A tryptophan on one of the target's strands is the most distinctive residue of this site, which also offers aliphatic and charged side chains on neighbouring helices. The target is a head-tail adaptor protein from an unclassified Caudoviricetes virus, and the binder is an 80-residue helical minibinder. All structures here are modelled, and every effect on binding is a prediction drawn from them.

Target sequence: MIDVAEAIDEEAVQVAWRTFAADTYSHGNLVPGAATPSTLWAMIQPASGRTMSDVPEGLRVEVALVGWSRTSVAVDNEIDYGGETYRVGWVKPWPMGNYTKFAMMKKVAA

Starting binder: SDYFGTDEDVERYLDKLFAEGYSLDEAMAIAVKKALEQVRELRKEAEETGEKPPPEADLKGEYLDIIEDAYEKELKKLEQ

Modelled complex:
């Protein structure tokens, strides 16, 4: 059987990727989880009507980019692409194809 | 018949593979590989000529979604 993820890997680009530890509480105050910088190989493209068809309607207006990766990207991860920072808002694992599809939107300044 | 320019081209190709006896999983993998090879060839040709790639060279994700939808549709029939 042909591995679909291998074909995706041939199209992938390397981008900066950040994952976050769980938030904690200290003295009654929320302490946001620490960022862990790393890199990600992903096939990334501008969002289109077709590629956003399985993204929930309430999120679609905010999505700027869609990606595919063998790596398990998670919601609220951050990705730098094209000089901009994006937040992953939605993921869809596809175990049959050995990849995860994800949608991301520009990170809003805190 | 083997050029992927529209959704119908992909669907027709998958139907051809099913008629040849490929399983759903096999047909999905073959079609994805073909689609991405086509994208690479279109980009290579554009680079060699110095021209802008045609729109089909940007449809990588669309091909994956079309083929994924076809997989889910066929899987649903098996569950009846």
């Amino acid at each position: 059987m042909i591995d679909v993820a291998e074909a995706i890997d041939e199209e992938a680009v390397q981008v900066a990727w950040r994952t976050f530890a769980a938030d904690t509480y200290s003295h009654g105050n929320l302490v946001p989880g620490a960022a862990t910088p790393s890199t990600l190989w992903a096939m990334i493209q501008p969002a289109s009507g077709r590629t956003m068809s399985d993204v929930p309607e309430g999120l679609r207006v905010e999505v700027a980019l869609v990606g595919w990766s063998r790596t398990s990207v998670a919601v609220d991860n951050e990705i730098d692409y094209g000089g901009e920072t994006y937040r992953v808002g939605w993921v869809k694992p596809w175990p049959m194809g050995n990849y995860t599809k994800f949608a991301m939107m520009k990170k809003v300044a805190a | 018949s083997d050029y992927f320019g529209t959704d119908e081209d992909v669907e027709r190709y998958l139907d051809k593979l099913f008629a040849e006896g490929y399983s759903l999983d096999e047909a999905m993998a073959i079609a994805v590989k073909k689609a991405l090879e086509q994208v690479r060839e279109l980009r290579k040709e554009a680079e060699e000529t110095g021209e802008k790639p045609p729109p089909e060279a940007d449809l990588k994700g669309e091909y994956l979604d079309i083929i994924e939808d076809a997989y889910e549709k066929e899987l649903k029939k098996l569950e009846q």

Substitutions always refer to the binder, and the starting design is the first running best.

## Trial 1: D69R+Y71I

After D69R+Y71I, predicted affinity for the target is lower. On binder helix 3, D69 forms a salt bridge with target R50, and Y71 rests on target W94 and M96. The variant cannot be placed reliably, so neither substitution can be singled out.

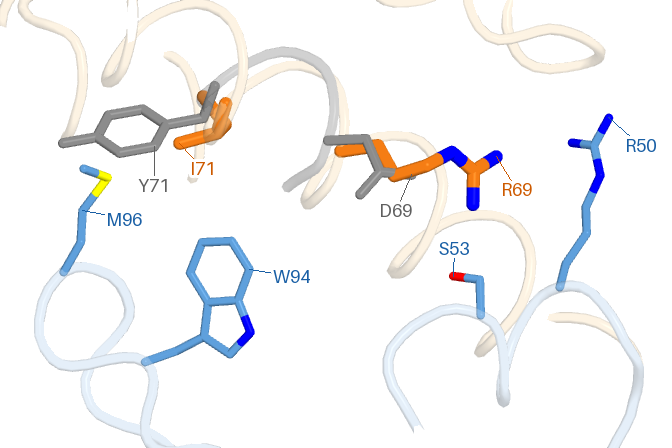
Y71I and D69R near target R50, S53, W94 and M96, with old side chains gray, new ones orange and target residues blue. Each close-up shows one of several predicted models, with close polar atoms joined by dashes; the text goes by what most predictions agree on, which may be fewer bonds.

## Trial 2: D7K+G61S

Assessed by modelling, D7K+G61S underperforms the running best. Binder D7, on helix 1, pairs with target R50, and the backbone of G61, on helix 3, hydrogen-bonds to target Q45. Lysine may repel the arginine and serine may crowd the backbone contact, but the pose is too uncertain to tell.

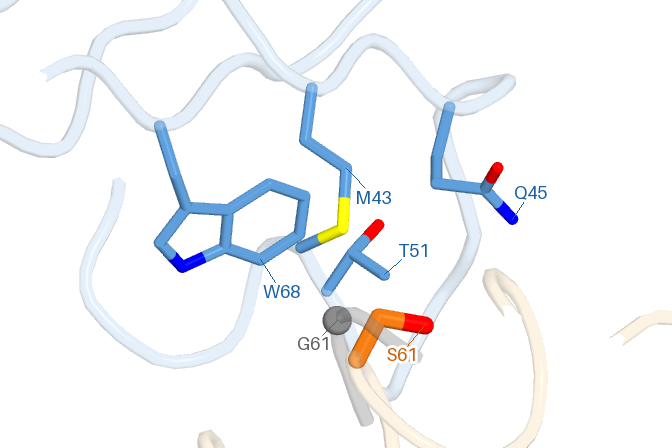
G61S with target M43, Q45, T51 and W68.

## Trial 3: R40Q

The predicted effect of R40Q on affinity is detrimental. From helix 2, binder R40 forms salt bridges with target E10 and E11. No dependable pose emerges for the neutral glutamine, which suggests that this acidic patch needs a positive partner.

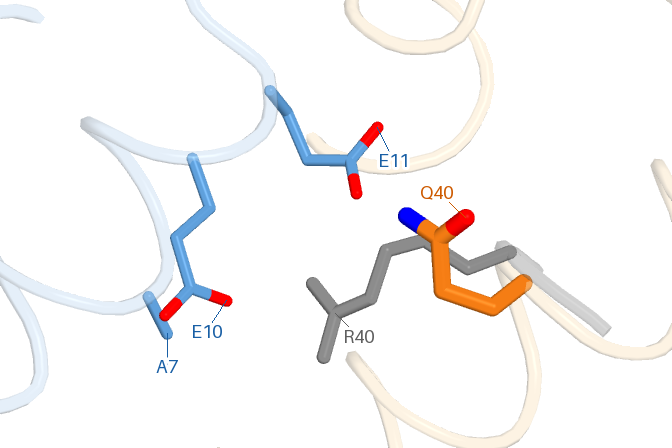
R40Q, laid onto the earlier design's pose, with target A7, E10 and E11.

## Trial 4: E68P

With E68P, the design likely ranks far below the running best as a binder. Binder E68 lies against target W94, near the like charge of target D54. Proline removes that charge but probably distorts helix 3, and the binding mode becomes uncertain.

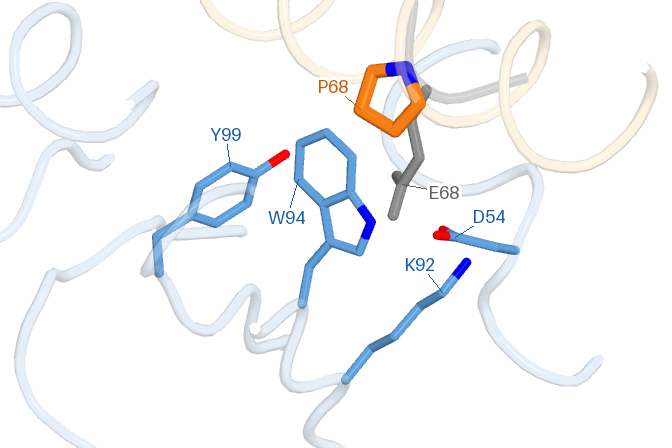
E68P with target D54, K92, W94 and Y99.

## Trial 5: K60P

K60P is worth a look because it is predicted to impair binding severely. Binder K60, on helix 3, contacts target M43 and forms a salt bridge with target E11. The variant has no trustworthy pose, but proline plausibly lacks both the reach and the charge required.

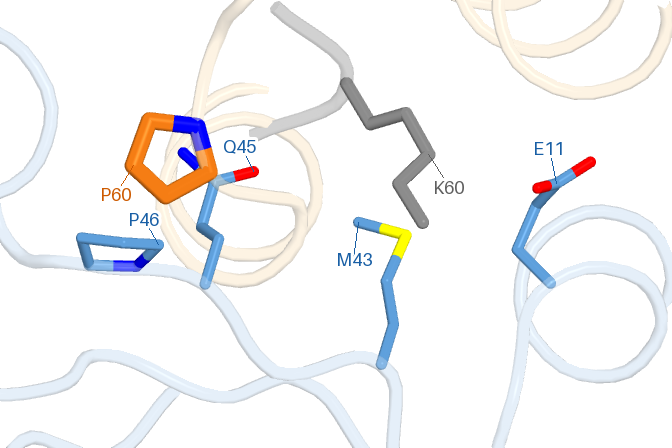
K60P, laid onto the earlier design's pose, with target E11, M43, Q45 and P46.

## Trial 6: R43K+E62S

The R43K+E62S variant is expected to bind much worse. Binder R43, on helix 2, pairs with target E11. Binder E62, on helix 3, hydrogen-bonds to target Q45 and S48 and lies against R50 and T51. Lysine keeps the charge, whereas serine gives up charge and length, but with no reliable pose their shares stay unresolved.

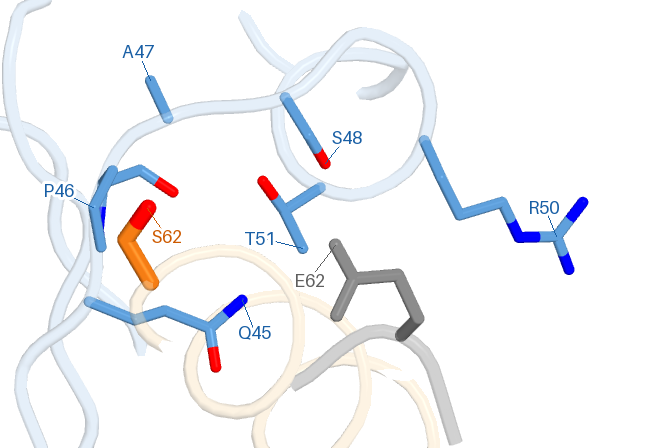
E62S, laid onto the earlier design's pose, with target Q45, P46, A47, S48, R50 and T51.

## Trial 7: G61A

After G61A, computed affinity is lower. Only a methyl group is added where the binder backbone meets target Q45, yet the variant cannot be placed with confidence. The close approach that glycine allows may matter here.

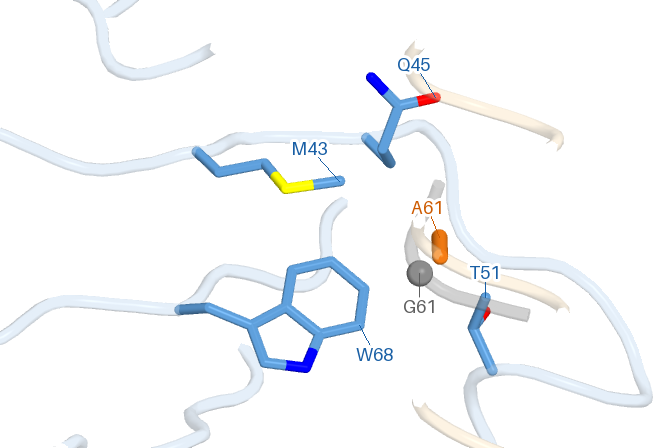
G61A with target M43, Q45, T51 and W68.

## Trial 8: D7Y+Y71I

Assessed by modelling, D7Y+Y71I far outperforms the running best. Binder Y7 gives up the salt bridge and only grazes target R50. Binder I71 keeps target M96 but leaves W94. On helix 2, binder L24 and M28 now reach target M96, and M28 also meets target Y99. The smaller isoleucine may let this hydrophobic cluster close up, though the gain belongs to the pair. Both substitutions carry forward.

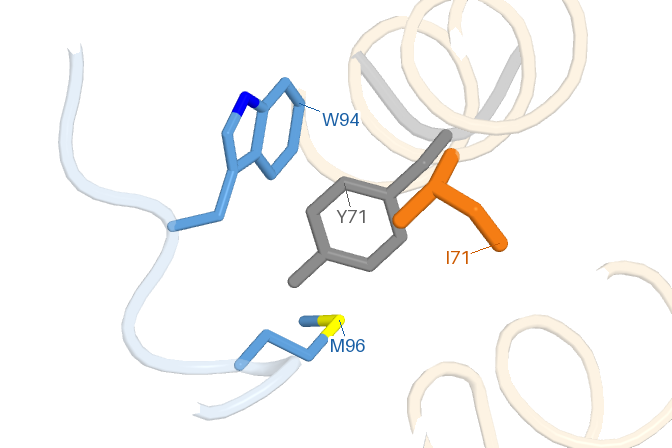
Y71I with target W94 and M96.

## Trial 9: Y7E+K60Y

The expected effect of Y7E+K60Y on affinity is detrimental. Binder E7 restores a salt bridge to target R50. Binder Y60 still lies on target E11 and M43 but cannot pair with the glutamate, and binder E62 loses its hydrogen bond to target Q45. The restored bridge is not enough to rescue the pair.

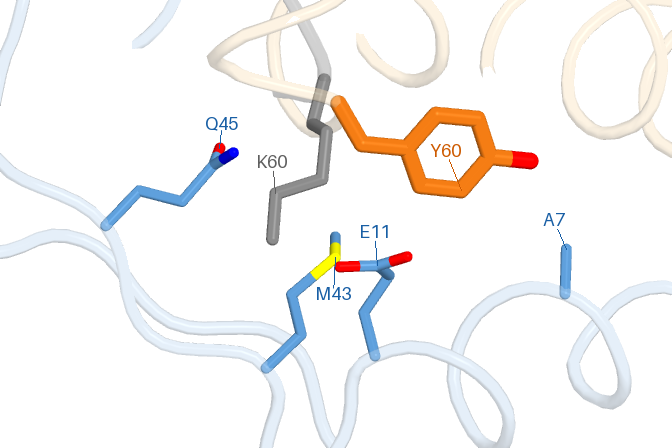
K60Y with target A7, E11, M43 and Q45.

## Trial 10: E62D

With E62D, the design likely binds far more weakly than the running best. Binder D62 still touches target R50 but loses T51 and the hydrogen bonds to Q45 and S48. Binder K60 also loses its bridge to target E11. The charge is unchanged, so the shorter reach is the probable cause.

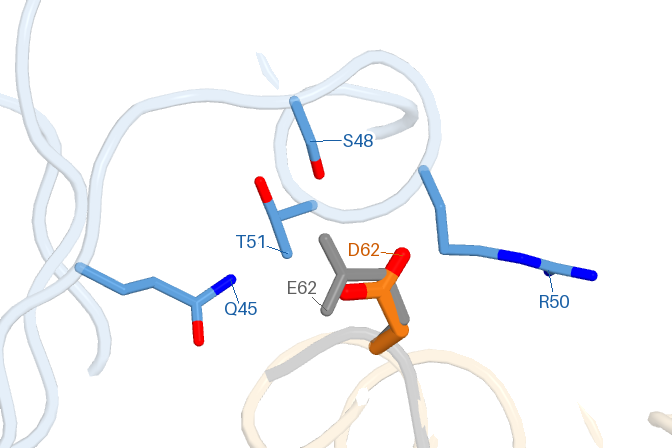
E62D with target Q45, S48, R50 and T51.

## Trial 11: D25V+G61Y

D25V+G61Y is of interest because it sharply impairs predicted binding. On helix 2, binder V25 contacts target M96 as the aspartate does. Binder Y61 keeps the backbone bond to target Q45 and adds its ring against that residue. Binder E62 gains a bridge to target R50 but loses its bond to Q45, and binder R40 parts from target E11. The ring may shift how the binder sits, although D25V could contribute.

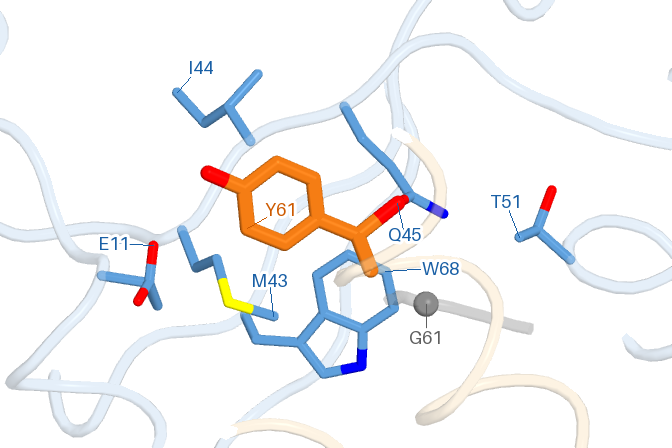
G61Y with target E11, M43, I44, Q45, T51 and W68.

## Trial 12: L36F+G61Q

The L36F+G61Q variant is predicted to bind worse. On helix 2, binder L36 touches target A7, E11 and M43, whereas F36 keeps only A7. Binder Q61 lies against target Q45 and W68 and hydrogen-bonds to T51 and the P46 backbone. However, the backbone bond to target Q45 goes, and binder E62 loses target Q45 and T51. The new contacts may come at the expense of better ones.

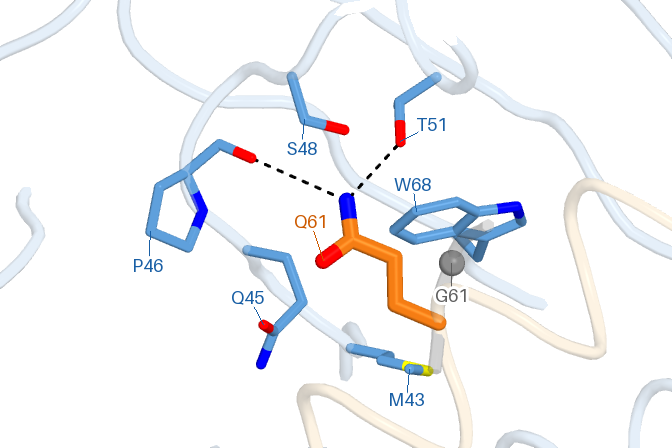
G61Q with target M43, Q45, P46, S48, T51 and W68.

## Trial 13: Y7A

After Y7A, modelled affinity is lower. Binder Y7 only brushes target R50, and alanine makes no lasting contact, so the local change explains little. Farther away, binder M28 leaves target W94, and binder E56 nears the like charge of target E11. The tyrosine may help set the overall pose.

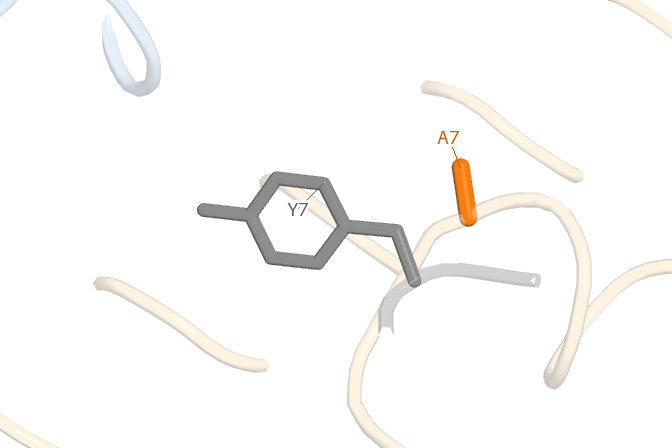
Y7A, with the old binder laid onto the new pose and no target residue close enough to draw.

## Trial 14: D69R

Assessed by modelling, D69R far outperforms the running best. Binder R69 trades the salt bridge with target R50 for a hydrogen bond to target S53. Binder D65 gains target T51 and S53, and binder E68 hydrogen-bonds to target W68, though binder R40 packs less against target E11. Arginine may suit this acidic stretch of helix 3, which faces target D54. D69R carries forward.

This design differs from the trial 1 variant only in having Y7 for D7, so alongside R69 and I71 the predictions strongly favor the tyrosine.

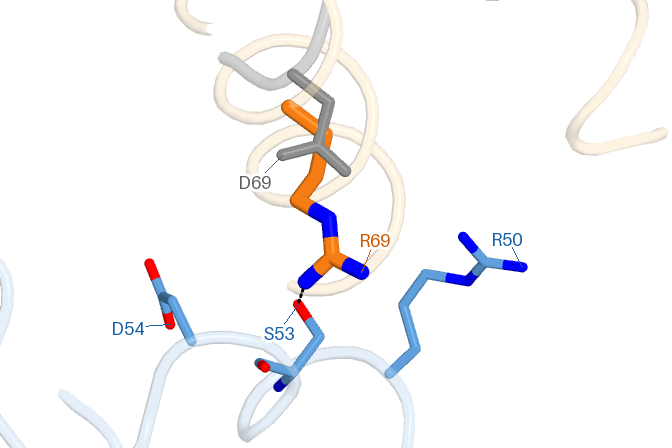
D69R with target R50, S53 and D54.

## Trial 15: Y7H+E26D

The predicted effect of Y7H+E26D on affinity is strongly detrimental. In the running best, binder Y7 now rests on target R50, and E26, on helix 2, rests on target M1. Both smaller replacements only skim their partners, and binder K60 loses its packing against target E11. Either loss of reach could be responsible.

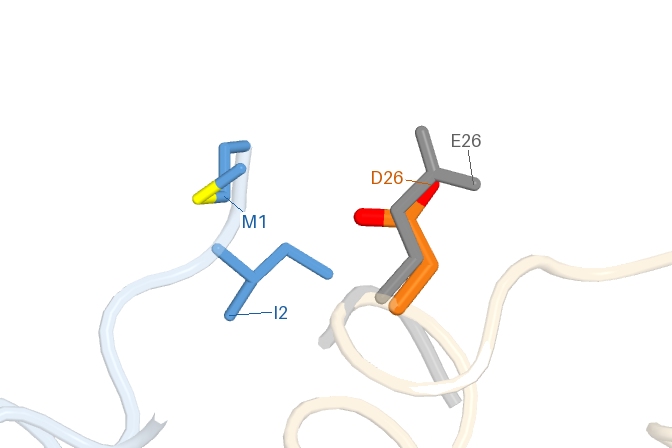
E26D with target M1 and I2.

## Trial 16: E26D+K33E

With E26D+K33E, the design likely ranks far below the running best as a binder. Binder D26 again hardly reaches target M1, and E33 largely gives up the lysine's contact with target I2. Binder Y7, A29 and L36 also lose packing. Helix 2 may need long side chains along the target's N-terminus, and added negative charge may suit this acidic region poorly. Neither substitution is tested alone.

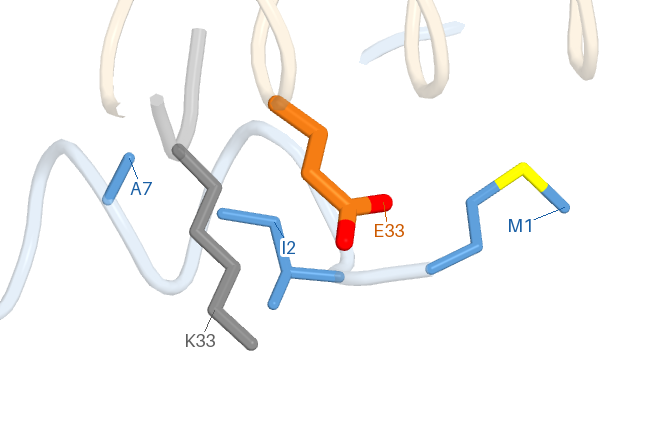
K33E with target M1, I2 and A7.

## Trial 17: E62D

E62D merits a look on this background because it is predicted to impair binding severely. Binder D62 keeps target R50 and gains a hydrogen bond to Q45, but loses S48 and T51, while binder Y7 slips off target R50. The loss of target S48 and T51 is shared with trial 10, again pointing to glutamate's length.

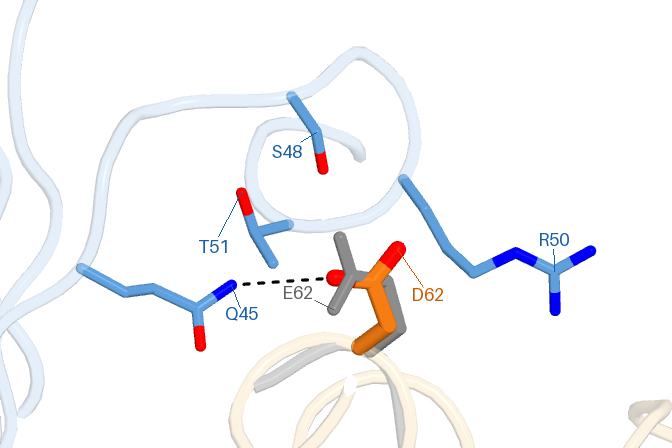
E62D with target Q45, S48, R50 and T51.

## Trial 18: V32E+K60P

The V32E+K60P variant is expected to bind much worse. On helix 2, binder E32 keeps target V4 and hydrogen-bonds to target Y99, but brings a charge into a hydrophobic patch. Binder P60 keeps target M43 while losing Q45 and the E11 salt bridge, and binder L24 leaves target M96. Proline alone is costly in trial 5, so the share of V32E is unclear.

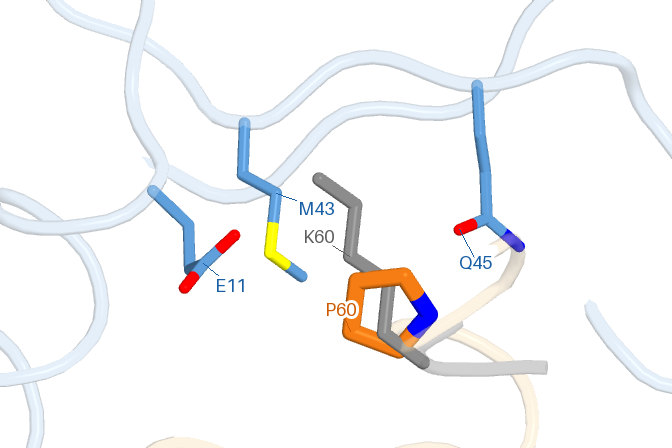
K60P with target E11, M43 and Q45.

## The overall best and what the target wants

The overall best is the trial 14 design, D7Y+D69R+Y71I. Its modelled interface is confident, and it is predicted to bind far better than the start.

Final binder: SDYFGTYEDVERYLDKLFAEGYSLDEAMAIAVKKALEQVRELRKEAEETGEKPPPEADLKGEYLDIIERAIEKELKKLEQ

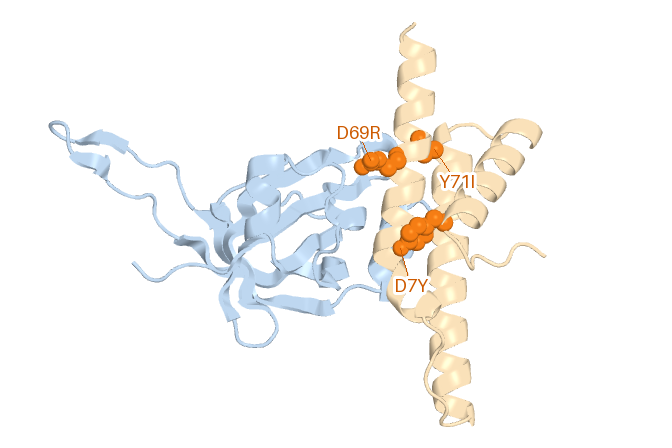
The final complex, with the target pale blue, the binder pale orange and side chains that differ from the start as orange spheres.

The predictions favor a binder whose helices 2 and 3 carry most of the interface. Binder L24, M28, I71 and L75 gather around target M96, with M28 and I71 also on target W94. Binder V32, L36 and L64 cover target V4, A7 and I8. These positions appear to suit aliphatic side chains, although none is tested alone.

Target E10 and E11 call for long, positive side chains at binder positions 40, 43 and 60. Near target Q45 and the stretch from S48 to D54, the predictions favor glycine at binder position 61, glutamate at 62 and arginine at 69, the last together with tyrosine at 7 against target R50. The original salt bridges to R50 from binder positions 7 and 69 prove dispensable in these models.

The predictions argue against proline in helix 3, any side chain tried at position 61, a shorter acid at 62 and a neutral residue at 40. With less certainty, they also argue against shortening binder E26 or reversing the charge of K33 beside the target's N-terminus.